Mutations in a minibinder designed against a bacterial acyl dehydratase

The target was a bacterial acyl dehydratase, modelled with this sequence: MSGLYLEDLTVGRRFVSAEHQLDVEQIKAFAGRFDPQPFHLDEAAAAASLFGGLAASGWHTAAITMRLLVEGGLPLAGGIVGAGGEIAWPQPTRPDDVLTVETEVLEVRPSRSRPERGLVTVRIVTRNQRGEELQVATMKAVALRRPPD

The starting binder had this sequence: DQELREEAEALLRMAFQLIEEVRRELRELERAGDEGNREAIEALIGMARQLRKLIRGLSQNGEEISEEDVEEAKEKLMQIAARFRRVAREQERQ

Backbone model:
Amino acid sequence: MSGLYLEDLTVGRRFVSAEHQLDVEQIKAFAGRFDPQPFHLDEAAAAASLFGGLAASGWHTAAITMRLLVEGGLPLAGGIVGAGGEIAWPQPTRPDDVLTVETEVLEVRPSRSRPERGLVTVRIVTRNQRGEELQVATMKAVALRRPPD
Amino acid sequence: DQELREEAEALLRMAFQLIEEVRRELRELERAGDEGNREAIEALIGMARQLRKLIRGLSQNGEEISEEDVEEAKEKLMQIAARFRRVAREQERQ
Repeated sequence: MSGLYLEDLTVGRRFVSAEHQLDVEQIKAFAGRFDPQPFHLDEAAAAASLFGGLAASGWHTAAITMRLLVEGGLPLAGGIVGAGGEIAWPQPTRPDDVLTVETEVLEVRPSRSRPERGLVTVRIVTRNQRGEELQVATMKAVALRRPPD
Repeated sequence: DQELREEAEALLRMAFQLIEEVRRELRELERAGDEGNREAIEALIGMARQLRKLIRGLSQNGEEISEEDVEEAKEKLMQIAARFRRVAREQERQ
């Protein structure tokens, strides 16, 4: 998909990403590097925890989400340059989840002082194959105006 | 050409509506927790996957979409909708 400019983004426009198949090995590898809590590394510890079973780090879900956004879930011209946002993890991400991302444009605000760009606010929902919401985010991103000819 | 683009956008809106309906039915069947729903749940998961694929195809072909592409997407969407209605009706009877 070609990169999208500010002019291509209308409120209510939605995008859907490709899939990411998760497994236990990925969960433990990410956690070992970036979030080495027992309930992300060890099945017995996870079963005894508030998660009730092995779960991916919320930050792992965020990283997969970012990859899926780059690969088609939010194909902005110039790349995705974030200007802030919020993230929630309503449900744990589990081994064997197949993750997909849906984005929706909530607001488009052309810059009054920077005519070559604006801000787009998007809602970003990461789901598994059963439709469960694993991550819900709102992000403000820079969107470029189409260059003049 | 503009008419094809408008039709594709209408199909996209319909596909997004249908996937929300499929997701709603999935949640209802899973809340019920009846093992007799396993086959229906698997069918609904498959339908959601087919709808995501259709949505991506219509969105990614927006620069160069043919009348044939639009007609194929419309037929596929109608097939999925018909499957969904059958699954939903069967669950209401049970």

All structures and all changes in binding described here were computed, and none was confirmed by experiment.

The first trial put glutamate in place of the binder's Phe16, glutamine in place of Arg23, isoleucine in place of Glu30 and glycine in place of Arg52. Phe16 had rested on the target's Arg14, Val16 and Glu102, while the other three had formed salt bridges with the target's Glu102, Arg130 and Glu19, respectively. Predicted affinity decreased sharply, and the starting design remained the reference against which mutations were judged. The variant could not be placed reliably on the target, probably because an aromatic contact and several charge pairs were removed together.

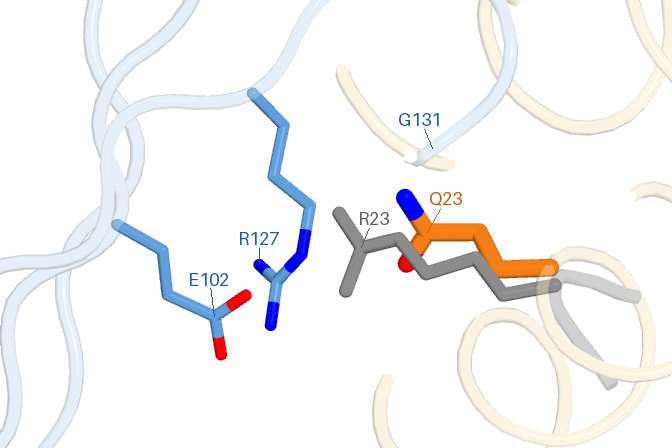
Glutamine (orange) in place of Arg23 (gray), overlaid on the earlier design's pose, with the target's Glu102, Arg127 and Gly131 (blue). Throughout, dashed lines are the polar contacts of just the one model drawn; the text counts only contacts that most of the models share.

The second trial introduced glutamine in place of Ser59, a residue of the binder's second helix with no lasting target contact. The mutation was predicted to be harmless but no improvement, and it was not kept. The longer side chain reached the target's Phe15 and hydrogen-bonded to the backbone of Arg14, but these contacts apparently added little.

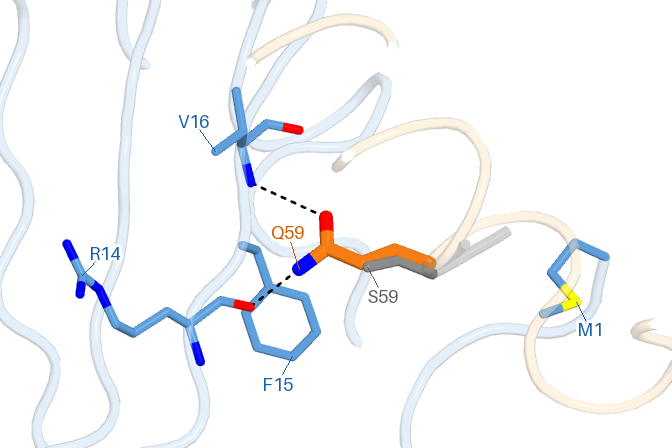
Glutamine in place of Ser59, with the target's Met1, Arg14, Phe15 and Val16.

In the third trial, isoleucine took the place of Leu26, which lay in the first helix against the target's Arg130. Predicted affinity increased, and this variant became the reference. Isoleucine touched the same arginine, and the binder's Arg49 now packed against the target's Glu19. That extra contact had also appeared without benefit in the second trial, so the contacts did not explain the gain.

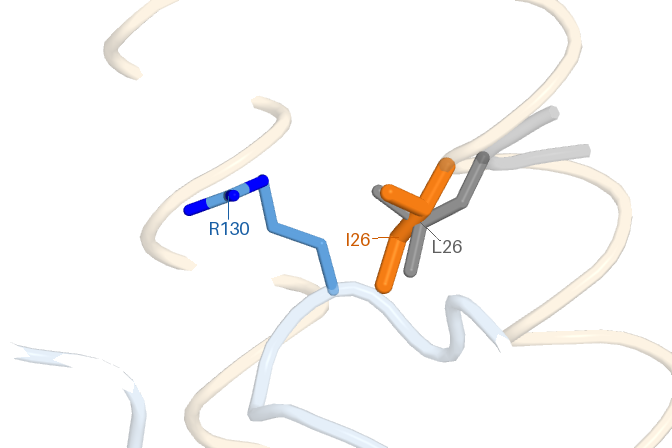
Isoleucine in place of Leu26, with the target's Arg130.

Leucine was next tried in place of the binder's Phe16, whose ring lay across the target's strand residues Arg14, Val16 and Glu102. This was predicted to be harmful, and phenylalanine stayed. Leucine reached only Arg14, which suggested that a smaller, nonaromatic side chain could not cover this patch. A new hydrogen bond from the binder's Ser59 to the Arg14 backbone did not compensate.

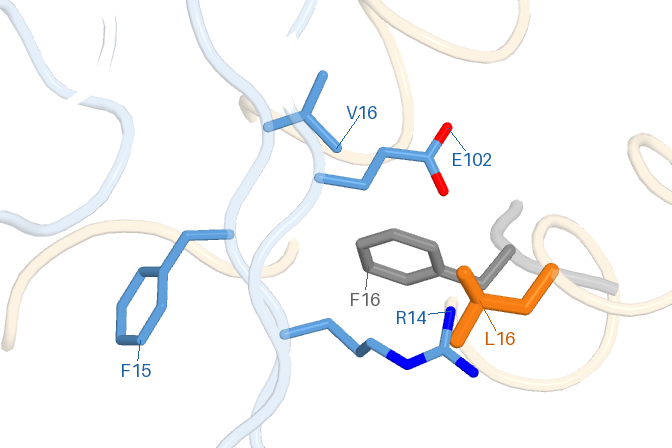
Leucine in place of Phe16, with the target's Arg14, Phe15, Val16 and Glu102.

The fifth trial put glutamate in place of Gln60, which in the reference touched the target's Phe15 and Val16 and hydrogen-bonded to the Val16 backbone. Predicted affinity was essentially unchanged, and the reference stood. Glutamate made no persistent contact, so the glutamine's interactions at this end of the second helix seemed dispensable.

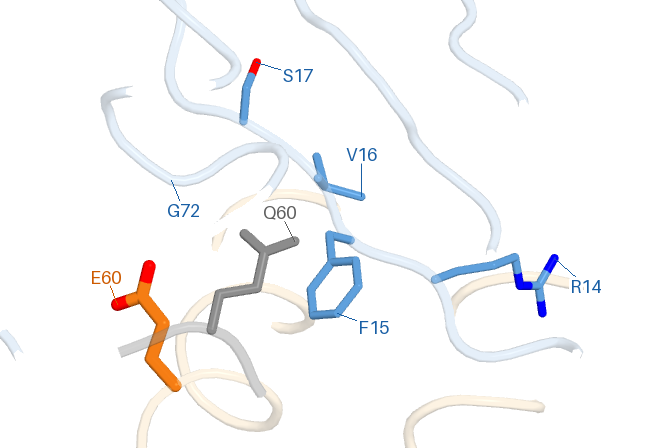
Glutamate in place of Gln60, with the target's Arg14, Phe15, Val16, Ser17 and Gly72.

The sixth trial combined tryptophan in place of Arg23, leucine in place of Glu30, glutamate in place of Arg52 and lysine in place of Arg56. The first three had paired with the target's Glu102, Arg130 and Glu19, and Arg56 had lain along its Val16, Ser17 and Ala18. A large decrease in predicted affinity ruled the variant out, and no dependable binding mode emerged. Lost salt bridges and an acid introduced near Glu19 were plausible causes, although no mutation could be blamed individually.

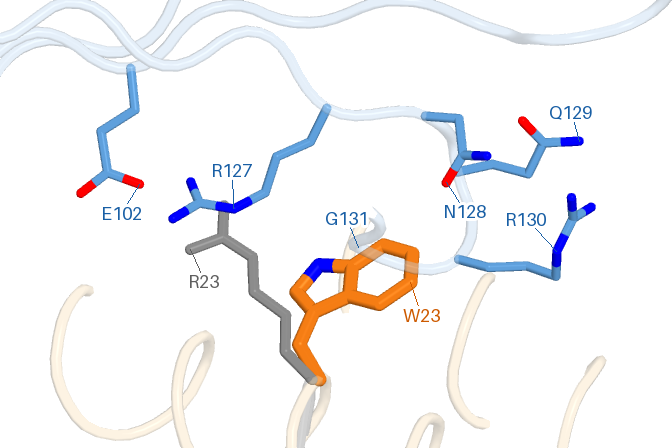
Tryptophan in place of Arg23, overlaid on the earlier design's pose, with the target's Glu102 and Arg127 through Gly131.

The seventh trial brought tryptophan in place of Phe16, phenylalanine in place of Arg23, histidine in place of Arg27 and glutamine in place of Ile45. Phe16 had covered the patch around the target's Val16, Arg23 had paired with its Glu102, Ile45 had touched its Gln129, and Arg27 had no regular partner. The set was predicted to be harmful and was dropped. Tryptophan covered the old patch and the target's Phe15, and glutamine still met Gln129. Phenylalanine lay against the target's Arg130 and Gly131, in a loop that histidine only grazed. The missing salt bridge to Glu102 may have outweighed this packing.

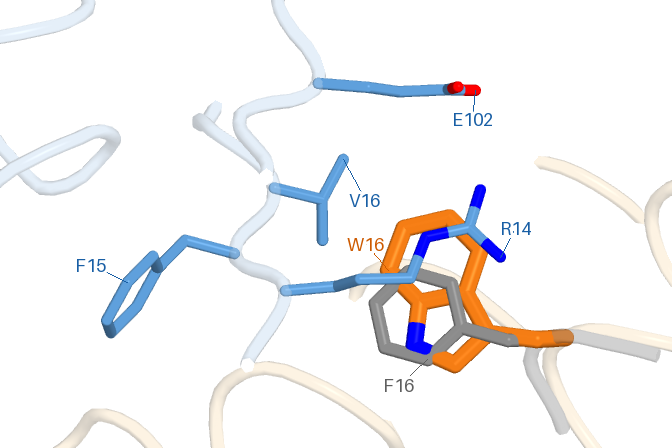
Tryptophan in place of Phe16, with the target's Arg14, Phe15, Val16 and Glu102.

The eighth trial returned to glutamine in place of Ser59, whose backbone in the current reference hydrogen-bonded to the target's Arg13. Predicted affinity held level, and serine was retained. Glutamine again met the target's Phe15 and the backbone of Arg14, seemingly exchanging one modest interaction for another.

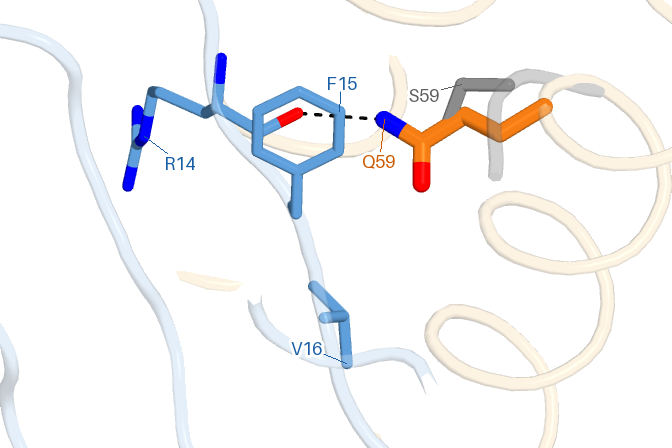
Glutamine in place of Ser59, with the target's Arg14, Phe15 and Val16.

Leucine was then tested in place of Ile19, a first-helix residue without a consistent target contact. The mutation was predicted to be neutral and was not adopted. Leucine also stayed clear of the target, as might be expected of so conservative an exchange.

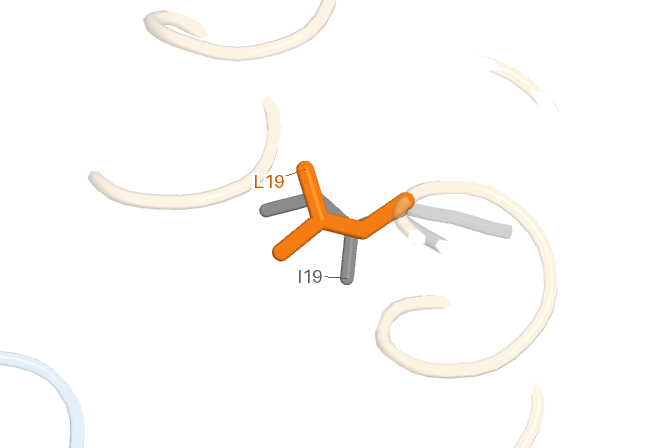
Leucine in place of Ile19, with no target residue near enough to be drawn.

The tenth trial joined leucine in place of Glu9, glutamine in place of Leu12, aspartate in place of Glu20 and glutamine in place of Ser59. Glu9 and Leu12 had no stable target contacts, Glu20 had sat near the like-charged Glu102 of the target, and Ser59 had bonded through its backbone to the target's Arg13. Together they were predicted to be helpful, and all four entered the reference. Asp20, though still near Glu102, formed a salt bridge with the target's Arg14. Gln59 met the target's Phe15 and the backbone of Val16, Leu9 brushed Arg13, and Gln12 made no steady contact. The binder's Phe16 also extended its packing to Phe15. Because glutamine at position 59 had been neutral alone, the new salt bridge was an attractive explanation, but its contribution was not isolated.

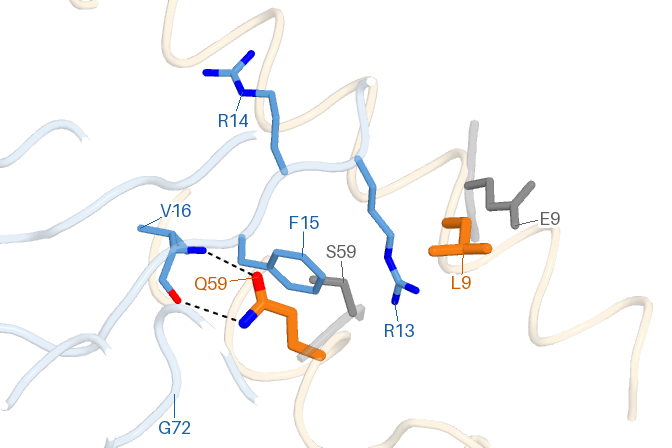
Glutamine in place of Ser59 and leucine in place of Glu9, with the target's Arg13, Arg14, Phe15, Val16 and Gly72.

The eleventh trial put glutamine in place of Arg83, in the binder's third helix and out of contact with the target. Predicted affinity hardly moved, and the reference was kept. Glutamine was likewise remote from the interface, which probably explained why the lost charge did not matter.

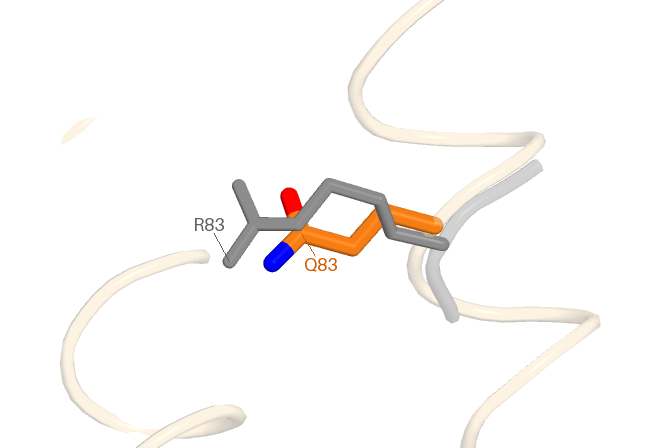
Glutamine in place of Arg83, with no target residue close enough to be shown.

The twelfth trial carried tryptophan in place of Phe16, glutamine in place of Ile41, serine in place of Arg56 and leucine in place of Gln59. Phe16 and Gln59 had both touched the target's Phe15 and Val16, Arg56 had lain along its Val16 through Ala18, and Ile41 had no lasting partner. Predicted affinity decreased, and none was retained. Tryptophan preserved the ring's contacts, but serine only skimmed Val16, Gln41 grazed the target's Arg130, and Leu59 offered just a backbone hydrogen bond to its Arg13. The binder shifted, with Ile45 leaving Arg130 and Gln60 taking over the former contacts of Gln59. Shortening Arg56 may have removed useful packing, although the shift complicated any single explanation.

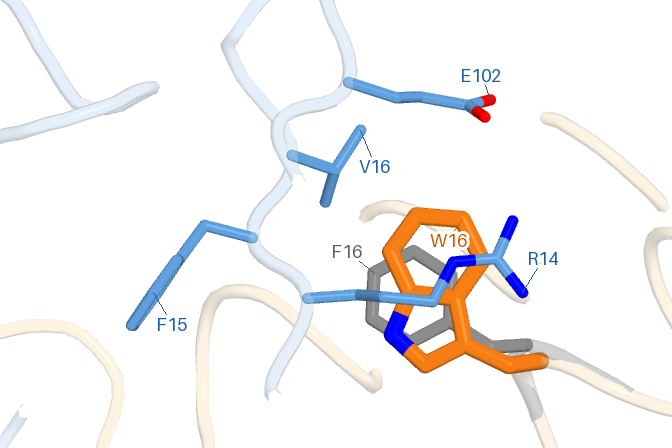
Tryptophan in place of Phe16, with the target's Arg14 through Val16 and Glu102.

Valine in place of the binder's Phe16 was then examined alone, at a position that now touched the target's Arg14, Phe15, Val16 and Glu102. It was predicted to be very harmful and was rejected. Valine reached only Arg14, and the binder's Ile45 lost contact with the target's Arg130, although Gln59 gained a hydrogen bond to the target's Gly72 backbone. The short, branched side chain probably left the patch uncovered, and it is also less favorable in a helix.

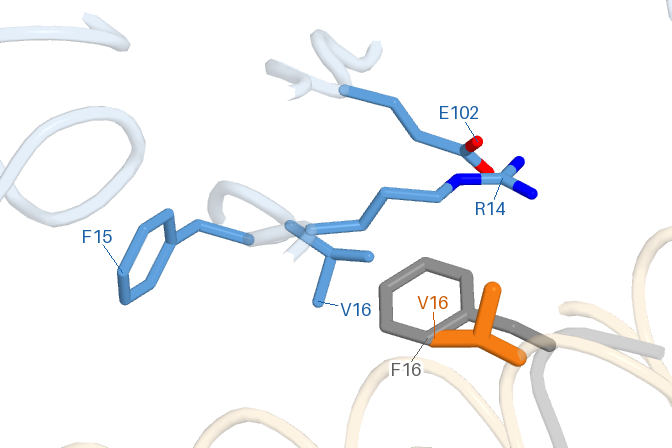
Valine in place of Phe16, with the target's Arg14, Phe15, Val16 and Glu102.

The fourteenth trial placed arginine at the same site, in place of the Phe16 that spanned the target's strands. Predicted affinity fell steeply, leaving the reference as it was. The new arginine touched only the target's Arg14, bringing positive charges together, and the binder's Asp20 lost its salt bridge to that residue. Length alone evidently could not substitute for the ring, and repulsion probably added to the cost.

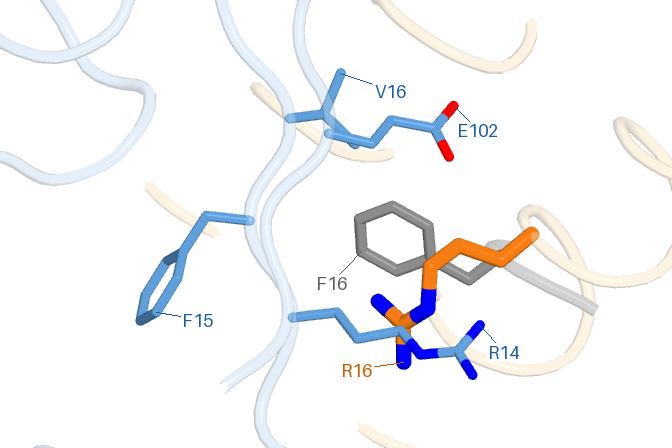
Arginine in place of Phe16, with the target's Arg14, Phe15, Val16 and Glu102.

The fifteenth trial combined isoleucine in place of Leu9, lysine in place of Phe16, leucine in place of Arg27 and glutamine in place of Arg49. Leu9 had brushed the target's Arg13, Phe16 had covered the strand patch, Arg49 had paired with the target's Glu19, and Arg27 had no steady contact. The combination was predicted to be highly harmful and was discarded. Its position on the target was uncertain, so new contacts could not be assigned. By analogy with arginine, lysine at position 16 was a likely contributor, perhaps along with the loss of the Arg49 charge.

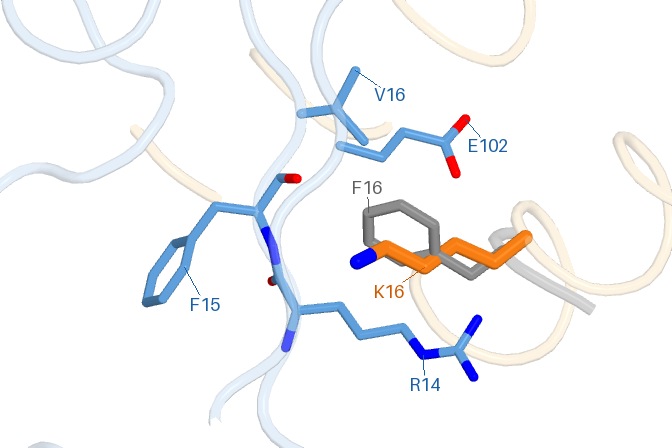
Lysine in place of Phe16, with the target's Arg14, Phe15, Val16 and Glu102.

The sixteenth trial used glycine in place of Asp20, methionine in place of Arg23, glutamine in place of Glu30 and valine in place of Ile45. The three charged residues had bridged to the target's Arg14, Glu102 and Arg130, respectively, and Ile45 had touched its Gln129 and Arg130. Predicted affinity decreased greatly, and the variant was set aside. Glycine made no contact, while methionine met only the target's Gly131, glutamine Arg130 and valine Gln129. Since Phe16 was still present, the result suggested that the ring needed support from the surrounding charge pairs and packing. Glycine may also have loosened the first helix.

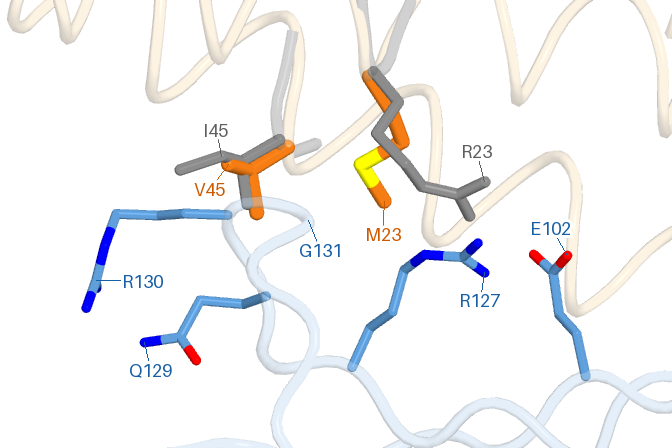
Methionine in place of Arg23 and valine in place of Ile45, with the target's Glu102, Arg127, Gln129, Arg130 and Gly131.

Glutamate was next introduced in place of Gly62, a binder loop residue with no regular target contact. The predicted effect was neutral, and glycine remained. Glutamate formed a salt bridge with the target's Arg13, the binder's Glu63 hydrogen-bonded to the target's Ser2, and Gln59 switched from the backbone of the target's Val16 to that of Arg14. Such peripheral polar contacts may barely repay the cost of displacing water.

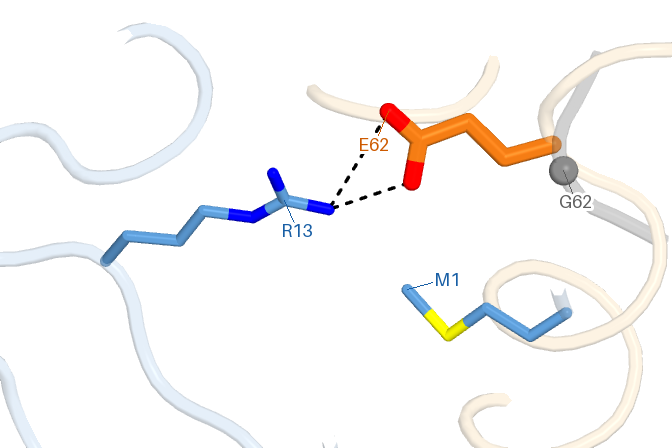
Glutamate in place of Gly62, with the target's Met1 and Arg13.

The eighteenth trial put leucine in place of Phe16, lysine in place of Glu30, and methionine in place of both Arg49 and Ile55. Phe16 and Ile55 had shared the target's Val16, while Glu30 and Arg49 had paired with its Arg130 and Glu19. Predicted affinity dropped sharply, and the mutations were not kept. Leucine again reached only the target's Arg14. Lysine gained a salt bridge with the target's Glu132 but faced the like charge of Arg130. Met49 touched Glu19 without a charge to pair with it, and Met55 still met Val16. Leucine alone had been predicted to be harmful, and the altered charges probably deepened the loss.

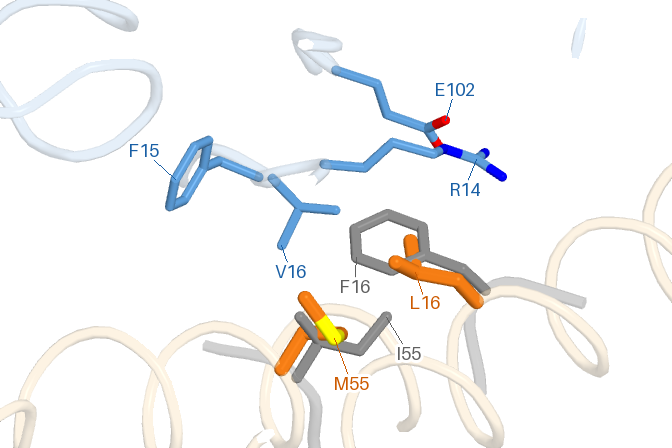
Leucine in place of Phe16 and methionine in place of Ile55, with the target's Arg14, Phe15, Val16 and Glu102.

The best design was therefore that of the tenth trial, which differed from the start by Leu9, Gln12, Asp20, Ile26 and Gln59. Its predicted affinity was higher than that of the starting binder, and its interface was modelled with confidence.

Its sequence was: DQELREEALALQRMAFQLIDEVRREIRELERAGDEGNREAIEALIGMARQLRKLIRGLQQNGEEISEEDVEEAKEKLMQIAARFRRVAREQERQ

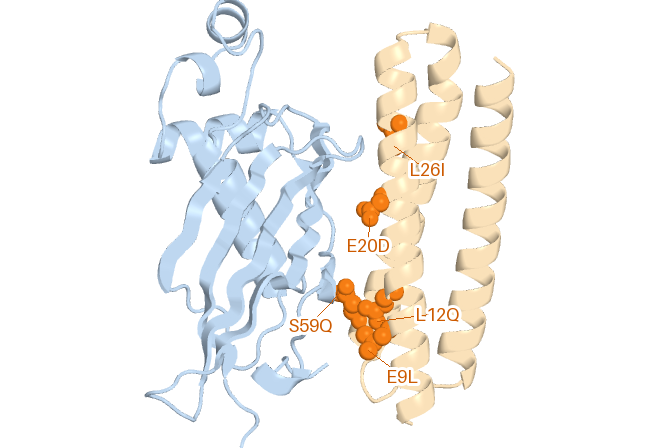
The whole final complex, with the target in pale blue, the binder in pale orange and the side chains that differ from the start as orange spheres.

Overall, the predictions favored a binder with phenylalanine at position 16, spread over the target's Arg14, Phe15, Val16 and Glu102. Smaller aliphatic or positively charged residues were disfavored there, while tryptophan kept the contacts but appeared only in combinations predicted to be harmful. Around the ring, the favored design matched the target's charges, with Asp20 facing Arg14, Arg23 facing Glu102, Glu30 facing Arg130, and Arg49 and Arg52 facing Glu19. Its Ile55 and Arg56 packed on the target's Val16 and its Ile45 on the loop at Gln129 and Arg130, and isoleucine was preferred to leucine at position 26. The salt bridges were altered only in groups, so their individual worth remained uncertain, but the predictions argued against removing or reversing several together. Polar contacts added singly at binder positions 59 and 62 brought no predicted gain, and the mutations at positions 19, 60 and 83 made little difference.